# Side-chain swaps in a nanobody against ribonuclease VapC

The nanobody covers a mostly helical surface of the bacterial ribonuclease VapC, where leucine, valine and phenylalanine side chains lie among charged and polar ones. All structures and binding effects here are predictions and may be mistaken.

Target sequence: MRVVFDTNVLVAALVFPGGQGEAALRRIIEERDELVLSRPILDELLGVLARKFSRDAEELAHVAVFLGELAITVRPGRRLKVLKDDPDNRVLECAVAGRAHAIVTGDRALLALGEFRGVRVVSLRDYLGV

Starting nanobody: EVKLVESGGGLVQPGGSLRLSCAASGFIFILSDLAWYRQTPGKQRDLVADITPVGRTNYGDSVKGRFTISRDNTKNTVYLQMNSLKPEDTAVYYCTARRIFGPRRGDGYYSWGQGTQVTVSS

Backbone model:
Amino acid sequence: MRVVFDTNVLVAALVFPGGQGEAALRRIIEERDELVLSRPILDELLGVLARKFSRDAEELAHVAVFLGELAITVRPGRRLKVLKDDPDNRVLECAVAGRAHAIVTGDRALLALGEFRGVRVVSLRDYLGV
Amino acid sequence: EVKLVESGGGLVQPGGSLRLSCAASGFIFILSDLAWYRQTPGKQRDLVADITPVGRTNYGDSVKGRFTISRDNTKNTVYLQMNSLKPEDTAVYYCTARRIFGPRRGDGYYSWGQGTQVTVSS
């Protein structure tokens, strides 16, 4: 199925070995599911890696190349204002533009939606364990 | 601790085959680029083959069509199948990994094995 990972799921996958983030990314690499990505999600991810995890420009370039090869990149056409936290709206836009089946997130505001325009919103644990 | 351990080298006749293995630990294998390099005495290390996490491969011109790189993400192992071996393939073969976010070492994000000798001779 086609899935969107929010920024924190991507951070968990790239930074913390042996965790649920890595297990989720392994499903994509093993072609069990397809990752949908957008430029706003990638830019947020690279910003978090730089500021909070002190990753340098070479490391960020590797992440961008890696995700660009791994994911289907879409260009959302319309800005949404569903949630108060604007980065969460970028996740919804990506999912709609990519016709995703699910969004994988730990964000309570996103999870509280349950579903958005036919896209399920699921936790990382539920994604791996269902 | 990051470890890369090569095996499978040896002496083989021209036209023969060998399979090299490299067992890896201490980093996120599924996110890493893996490669084989080789070195003859007095020369620099040359790229033989590499493979990305998504399975995309590249080969040096002199080995293309004869060598095949592969990876097993369940065993954290990268392989080099070497067919139609020639005397010029004689070298020490090194396994290497380009780790995206592993611990920094002396050479940054690259980790190297100790090498395994391949000798192609009558």
């Amino acid at each position: 199925m086609r899935v969107v990972f929010d920024t924190n799921v991507l951070v968990a996958a790239l930074v913390f070995p042996g965790g649920q983030g890595e297990a989720a990314l392994r499903r994509i690499i093993e072609e069990r599911d397809e990752l949908v990505l957008s430029r706003p999600i990638l830019d947020e991810l690279l910003g978090v890696l730089a500021r909070k995890f002190s990753r340098d420009a070479e490391e960020l370039a590797h992440v961008a190349v890696f995700l660009g090869e791994l994911a289907i990149t879409v260009r959302p056409g319309r800005r949404l204002k569903v949630l108060k936290d604007d980065p969460d709206n970028r996740v919804l836009e990506c999912a709609v533009a990519g016709r995703a089946h699910a969004i994988v997130t730990g964000d309570r505001a996103l999870l509280a939606l349950g579903e958005f325009r036919g896209v399920r919103v699921v936790s990382l644990r539920d994604y791996l364990g269902v | 601790e990051v470890k890369l351990v090569e095996s499978g080298g040896g002496l083989v006749q021209p036209g023969g085959s060998l399979r090299l293995s490299c067992a890896a630990s201490g980093f996120i294998f599924i996110l890493s680029d893996l490669a084989w390099y080789r070195q003859t005495p007095g020369k620099q290390r040359d790229l033989v083959a590499d493979i990305t996490p998504v399975g995309r491969t590249n080969y040096g011109d002199s080995v293309k069509g004869r060598f095949t790189i592969s990876r097993d993400n369940t065993k954290n192992t990268v392989y080099l199948q070497m067919n139609s071996l020639k005397p010029e393939d004689t070298a020490v073969y090194y396994c290497t990994a380009r780790r995206i976010f592993g611990p920094r070492r002396g050479d940054g994000y690259y980790s190297w094995g100790q090498g395994t000798q391949v000798t192609v001779s009558s």

Numbering is sequential along each chain, with no antibody scheme applied. At the start, the binder's CDR1 loop meets a patch that includes target Glu22 and Phe66, CDR2 sits by target Glu69 and Leu70, and CDR3 covers the area around target Glu59 and Val63. Each design is made from the best design so far and compared with it.

## L31G+F101Y

Swapping Leu31 in CDR1 for glycine and Phe101 in CDR3 for tyrosine gives a predicted loss. Originally, Leu31 rests on target Leu14 and Phe66, while Phe101 reaches a group including target Leu14, Leu49 and Val63. The variant cannot be placed reliably. Removing a nonpolar side chain or burying a hydroxyl could each be costly, and this design cannot separate them.

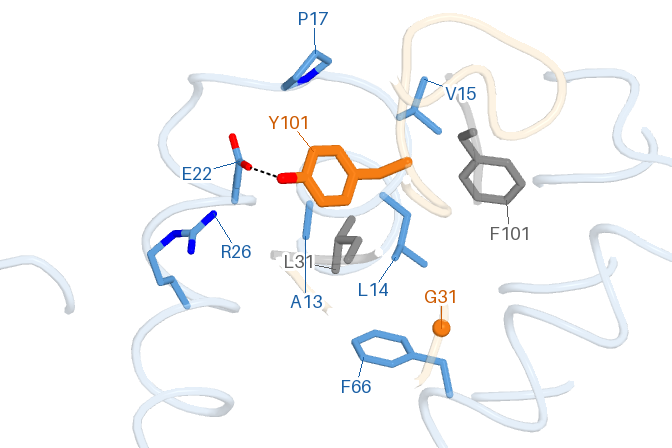
L31G+F101Y near target Leu14, Val15 and Phe66, with old side chains in gray, new ones in orange and target residues in blue. These views use one predicted model apiece and draw its polar contacts as dashes; only those that persist from model to model count as bonds in the text.

## G102S+R104G

These two CDR3 swaps bring a large predicted gain. Binder Gly102 has no lasting contact, whereas Ser102 makes a backbone hydrogen bond to target Glu59. Position 104 stays marginal, trading a brush with target Asp56 for one with Phe53. Nearby, binder Ile100 picks up target Val63, and binder Phe101 exchanges target Leu14 and Arg55 for Phe53 and Ser54. Relocating the flexible glycine may let the loop settle more comfortably. Both swaps carry forward.

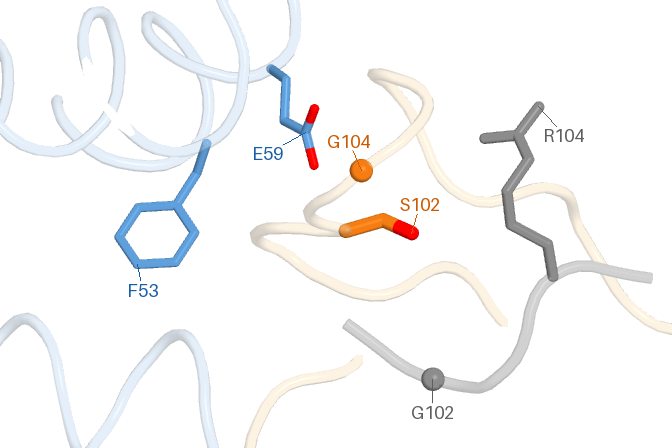
G102S+R104G by target Phe53 and Glu59, with the old binder laid onto the new pose.

## R98N+P103L

With asparagine at 98 and leucine at 103, both in CDR3, the predicted effect is strongly negative. Binder Arg98 forms a salt bridge with target Glu58 and leans on His62, and binder Pro103 lies against target Phe53. No dependable arrangement emerges for the variant, so losing the charge and losing proline's backbone restraint both remain possible causes.

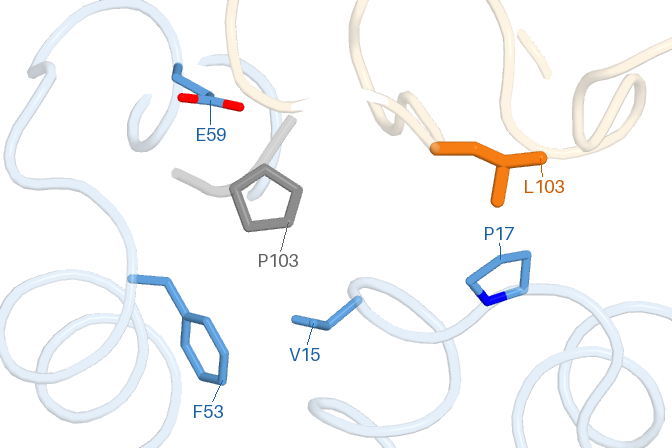
P103L near target Phe53 and Glu59, with the variant laid onto the earlier pose.

## R98H+F101Y+P103I

A large predicted loss follows this triple swap in CDR3. It replaces the arginine paired with target Glu58 and the proline on target Phe53, and adds a hydroxyl to the ring nestled against target Val15, Leu49 and Val63. Histidine, shorter and mostly neutral, is generally a poor substitute in a salt bridge, but the new placement is too uncertain to assign blame.

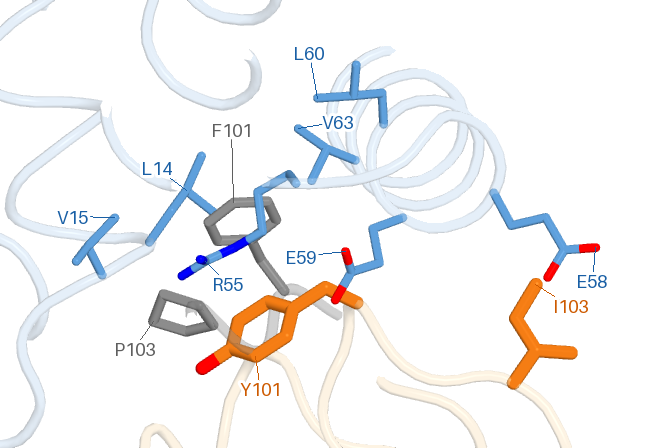
F101Y and P103I with target Val15, Glu59 and Val63.

## F101M

Methionine alone at binder position 101 has a negative predicted effect. Phe101 contacts target Val15, Leu49, Phe53, Ser54, Glu59 and Val63. Methionine keeps Val15, Leu49 and Val63 but trades the others for target Leu14 and Arg55, and binder Pro103 also leaves target Phe53. New backbone hydrogen bonds elsewhere do not make up the difference. A flat, rigid ring probably seats this loop better than a flexible chain.

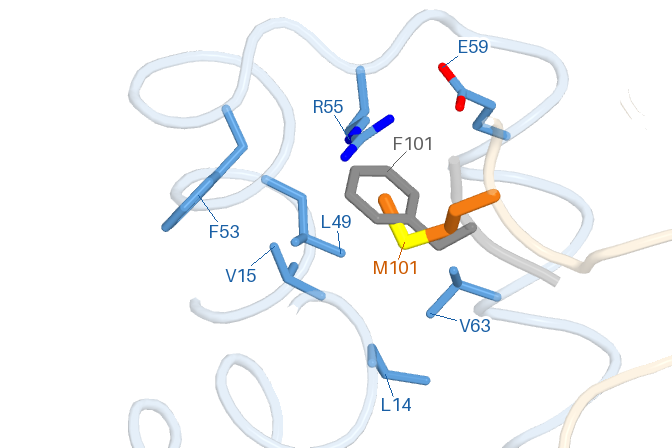
F101M among target Leu14, Val15, Leu49, Phe53 and Val63.

## I30E+F101L+G108N

Combining a CDR1 glutamate with two CDR3 swaps produces a predicted loss, and the nanobody docks differently. Binder Ile30 lies on target Arg26 and Ile29, while Glu30 ends up on target Phe66. Binder Leu101 keeps target Val15, Leu49 and Val63 but misses Phe53, and position 108 has no stable contact in either form. Added charge at 30 or the missing ring at 101 could be responsible.

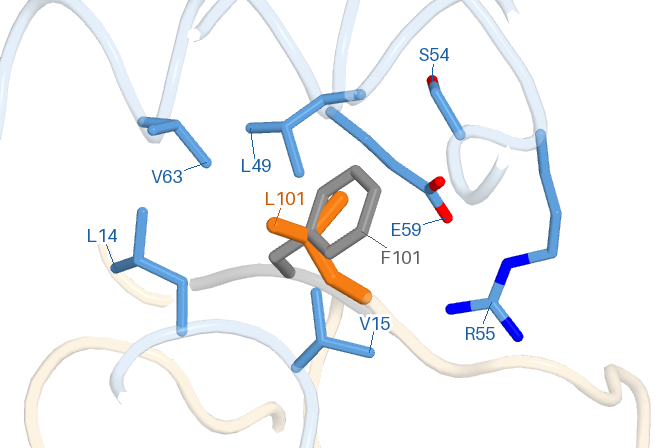
F101L beside target Val15, Leu49 and Val63.

## R98N+I100H+F101K

The predicted effect of these CDR3 swaps is strongly negative. In the shifted complex, binder Asn98 retains none of arginine's contacts, and His100 meets target Glu58 where isoleucine covers target His62, Val63 and Phe66. Binder Lys101 only grazes target His62 and Phe66. Polar and charged side chains seem ill suited to the largely nonpolar patch that the originals occupy.

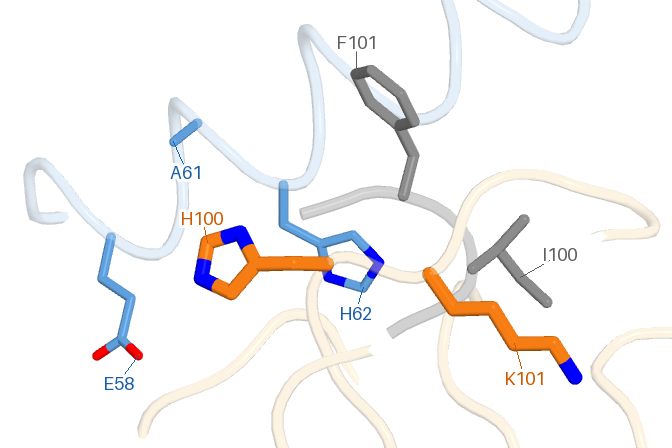
I100H and F101K near target Glu58, Ala61 and His62, with the old binder laid onto the new pose.

## L31K

Lysine at CDR1 position 31 causes a large predicted loss. In the best design so far, Leu31 sits against target Leu25 and Phe66, while the lysine variant finds no convincing fit. Since this is the only swap, position 31 itself matters, probably because burying a charge among nonpolar side chains is expensive.

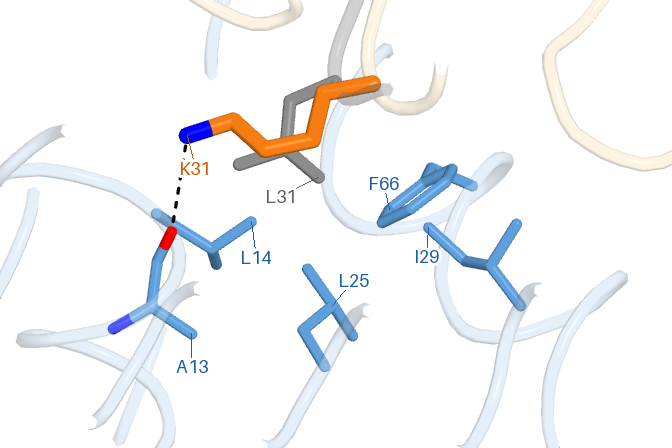
L31K facing target Leu14, Leu25, Ile29 and Phe66.

## T52S

Trimming Thr52 in CDR2 to serine leaves predicted binding essentially unchanged. Both residues only skim target Glu69, so threonine's extra methyl group appears to contribute little. The best design so far keeps threonine.

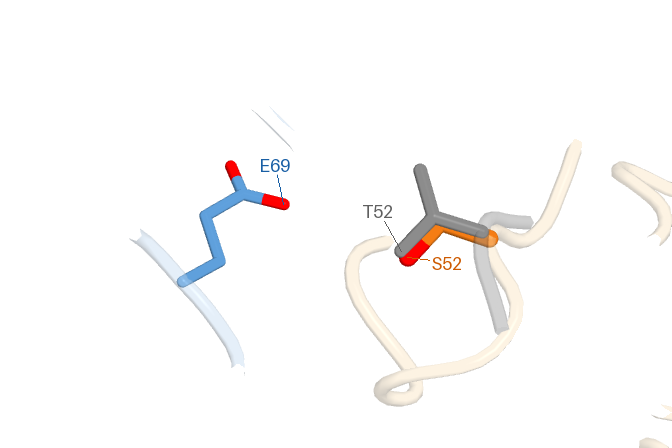
T52S next to target Glu69.

## L31R

For arginine at binder position 31, the predicted effect is strongly negative. Leucine's contacts with target Leu25 and Phe66 give way to a complex too uncertain to read. As with lysine, a long, charged side chain likely conflicts with this oily patch.

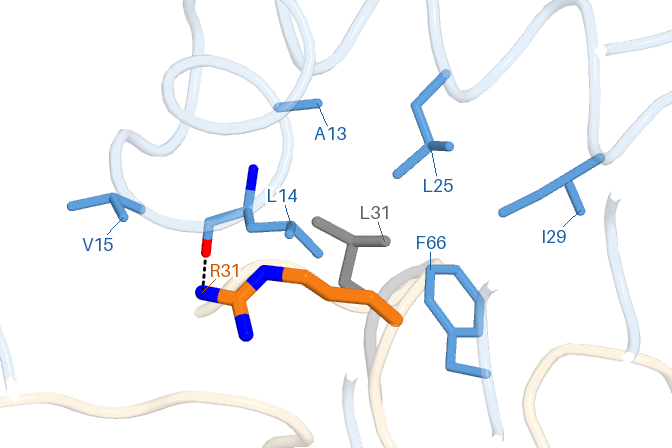
L31R with target Leu14, Leu25 and Phe66.

## P53A

Replacing Pro53 in CDR2 with alanine gives a predicted loss. Both residues touch target Phe66, and the variant even adds packing between binder Leu31 and target Leu14, and between binder Tyr109 and target Glu59. The contacts do not explain the result, although proline may help hold the loop's shape.

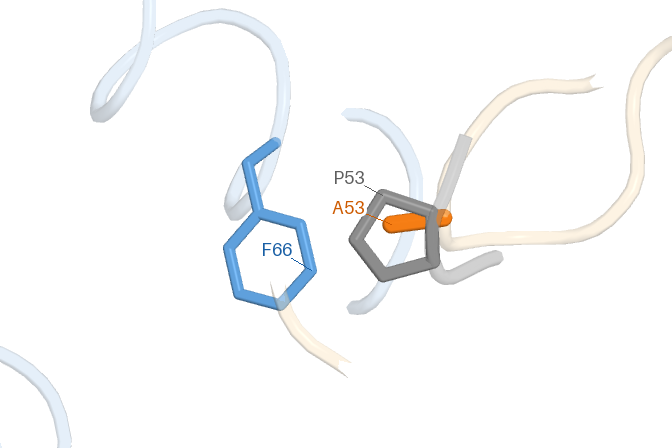
P53A against target Phe66.

## I28N+S102A+G106S

Together, one CDR1 swap and two CDR3 swaps yield a predicted gain. Binder Ile28 rests on target Pro17 and Glu22, while Asn28 gives up Pro17 and adds a hydrogen bond to Glu22. Binder Ala102 lacks serine's backbone hydrogen bond to target Glu59, and Ser106 loses glycine's faint contacts with target Asp56 and Glu59. A donor for the Glu22 carboxylate is a plausible explanation, though it is not isolated here. All three swaps carry forward.

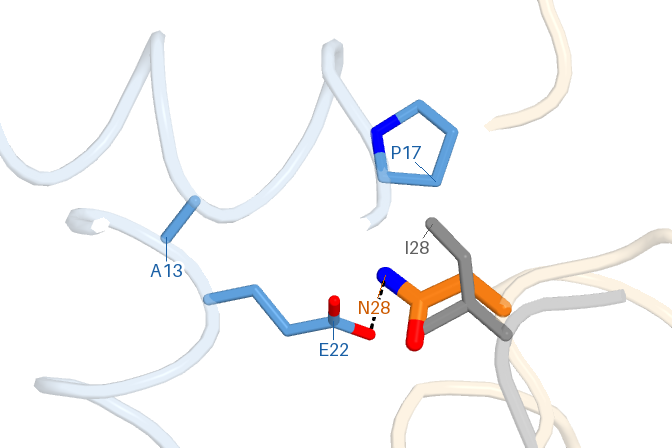
I28N near target Ala13, Pro17 and Glu22.

## L31D+R99H

Aspartate in CDR1 plus histidine in CDR3 leads to a large predicted loss. Binder Asp31 keeps target Phe66 but loses Leu25. Binder Arg99 hydrogen-bonds to the backbone of target Leu14 and Val15, whereas His99 makes a backbone hydrogen bond to target His62. The bonds from binder Asn28 to target Glu22 and binder Asp33 to target His62 also disappear. Both a buried charge and the loss of arginine's reach could contribute.

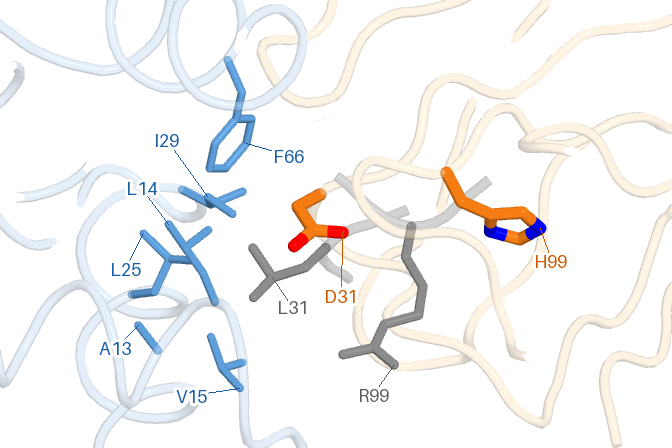
L31D+R99H with target Leu14, Val15, Leu25 and Phe66.

## L31V+V54M

This pair, in CDR1 and CDR2, has a negative predicted effect. Binder Val31 touches target Phe66 but no longer Leu25, and Met54 keeps target Leu70 while dropping valine's contact with Glu69. Hydrogen bonds to target Glu22 and His62 vanish as others form to target Ala13 and Arg26. Valine may be too short at 31, but Met54 could share the blame.

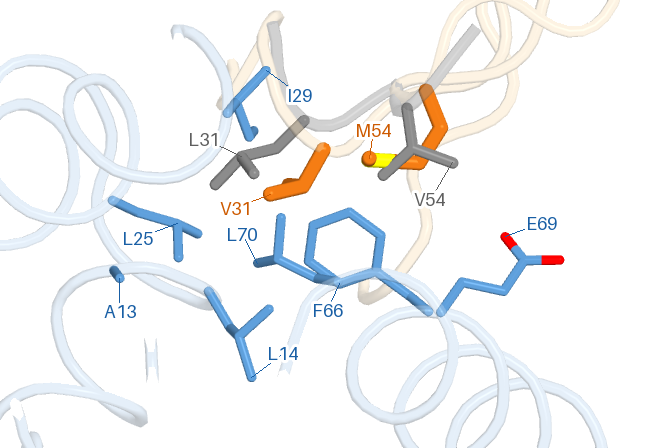
L31V+V54M by target Leu25, Phe66, Glu69 and Leu70.

## L31F+I100W

Placing aromatic rings at binder positions 31 and 100 results in a large predicted loss. The original leucine and isoleucine both press on target Phe66, and Ile100 also makes a backbone hydrogen bond to target His62. Two bulkier residues might crowd this shared site, though there is no trustworthy structure of the variant to confirm it.

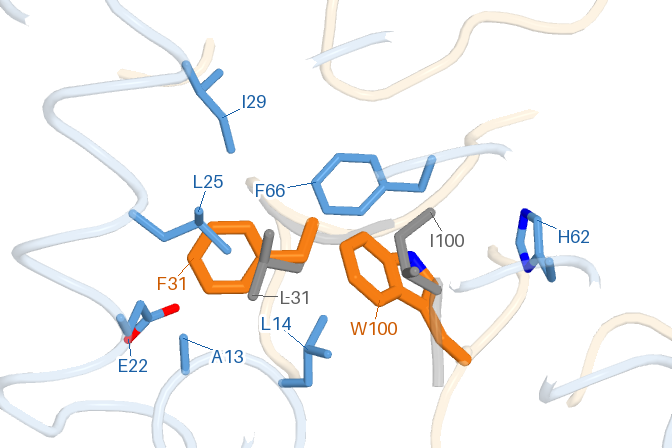
L31F+I100W around target Leu25, His62 and Phe66, with the variant laid onto the earlier pose.

## N28S

Serine at CDR1 position 28 has a positive predicted effect. It keeps asparagine's hydrogen bond to target Glu22 without packing against that residue, and binder Leu31 now contacts Glu22. The smaller donor may let the loop settle closer. This becomes the best design so far.

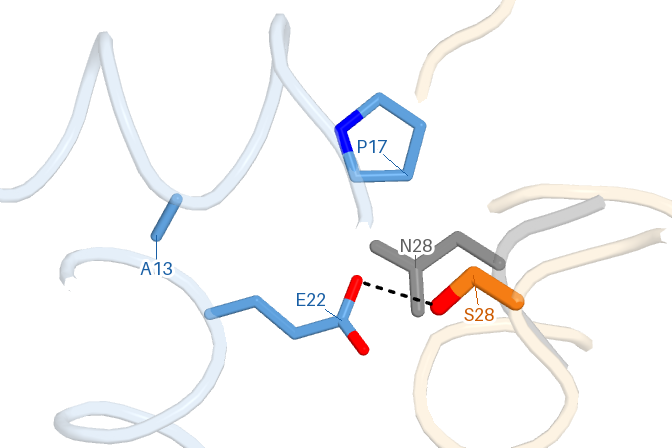
N28S beside target Ala13, Pro17 and Glu22.

## D33P+A102I

A large predicted loss accompanies proline at 33 in CDR1 and isoleucine at 102 in CDR3. Binder Asp33 hydrogen-bonds to target His62, while Pro33 makes no lasting contact, and binder Ile100 loses its backbone bond to the same histidine. Position 102 merely shifts a light touch from target Glu59 to Arg55. Disruption around His62 looks the likelier cause, but neither swap is tested alone.

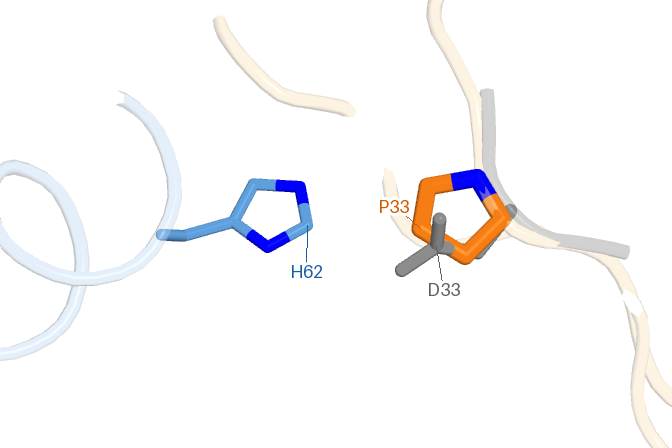
D33P next to target His62.

## A102S

Returning binder position 102 to serine is predicted to be about neutral. Alanine and serine both just graze target Glu59, and alanine stays. This suggests that S102A contributes little to the predicted gain from I28N+S102A+G106S.

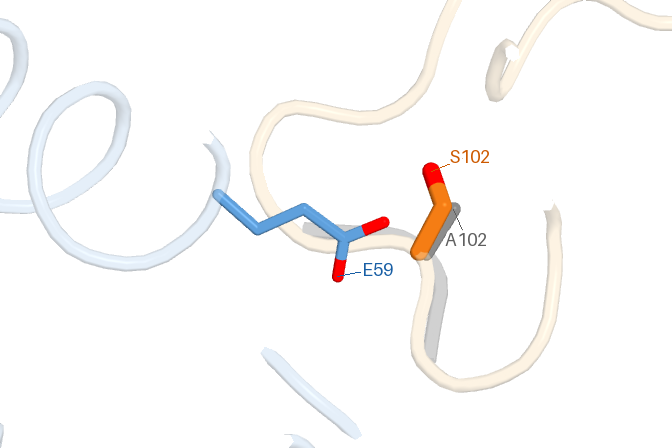
A102S near target Glu59.

## I28S+G102A+R104G+G106S

The best design overall carries these four changes from the start, with a large predicted gain and a confidently modelled interface.

Final nanobody: EVKLVESGGGLVQPGGSLRLSCAASGFSFILSDLAWYRQTPGKQRDLVADITPVGRTNYGDSVKGRFTISRDNTKNTVYLQMNSLKPEDTAVYYCTARRIFAPGRSDGYYSWGQGTQVTVSS

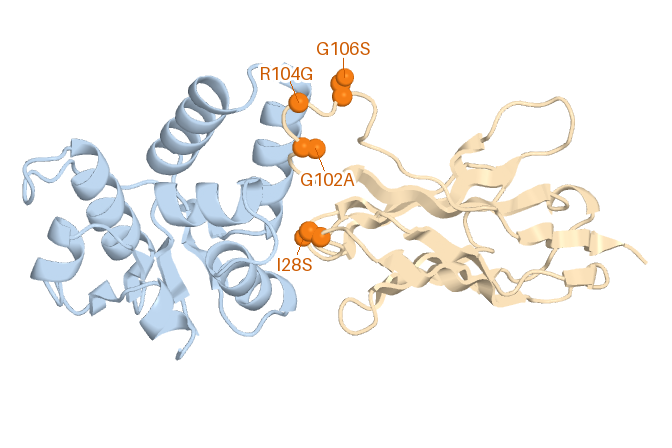
The whole final complex, with the target in pale blue, the binder in pale orange and side chains that differ from the start as orange spheres.

## What VapC wants from a binder

The predictions favor a closely fitted nonpolar core. Binder Leu31, Pro53 and Ile100 gather around target Phe66, while binder Phe101 lies against target Val15, Leu49, Phe53 and Val63. Single swaps support leucine over positively charged residues at 31, proline over alanine at 53, and phenylalanine over methionine at 101. The case for binder Ile30, Val54, Arg98, Ile100 and Pro103 rests on their contacts and on combined swaps.

Around that core, the favored design pairs polar groups: binder Ser28 with target Glu22, binder Asp33 with target His62, binder Arg56 with target Glu69, and binder Tyr109 with target Glu59. A small hydrogen-bond donor suits position 28, and CDR3 fares well with alanine or serine at 102 alongside glycine at 104.

The predictions argue most clearly against charge at binder position 31. On the less direct evidence of combined swaps, they also discourage making 100 and 101 polar, enlarging 31 and 100 together, and giving up the hydrogen bonds to target His62.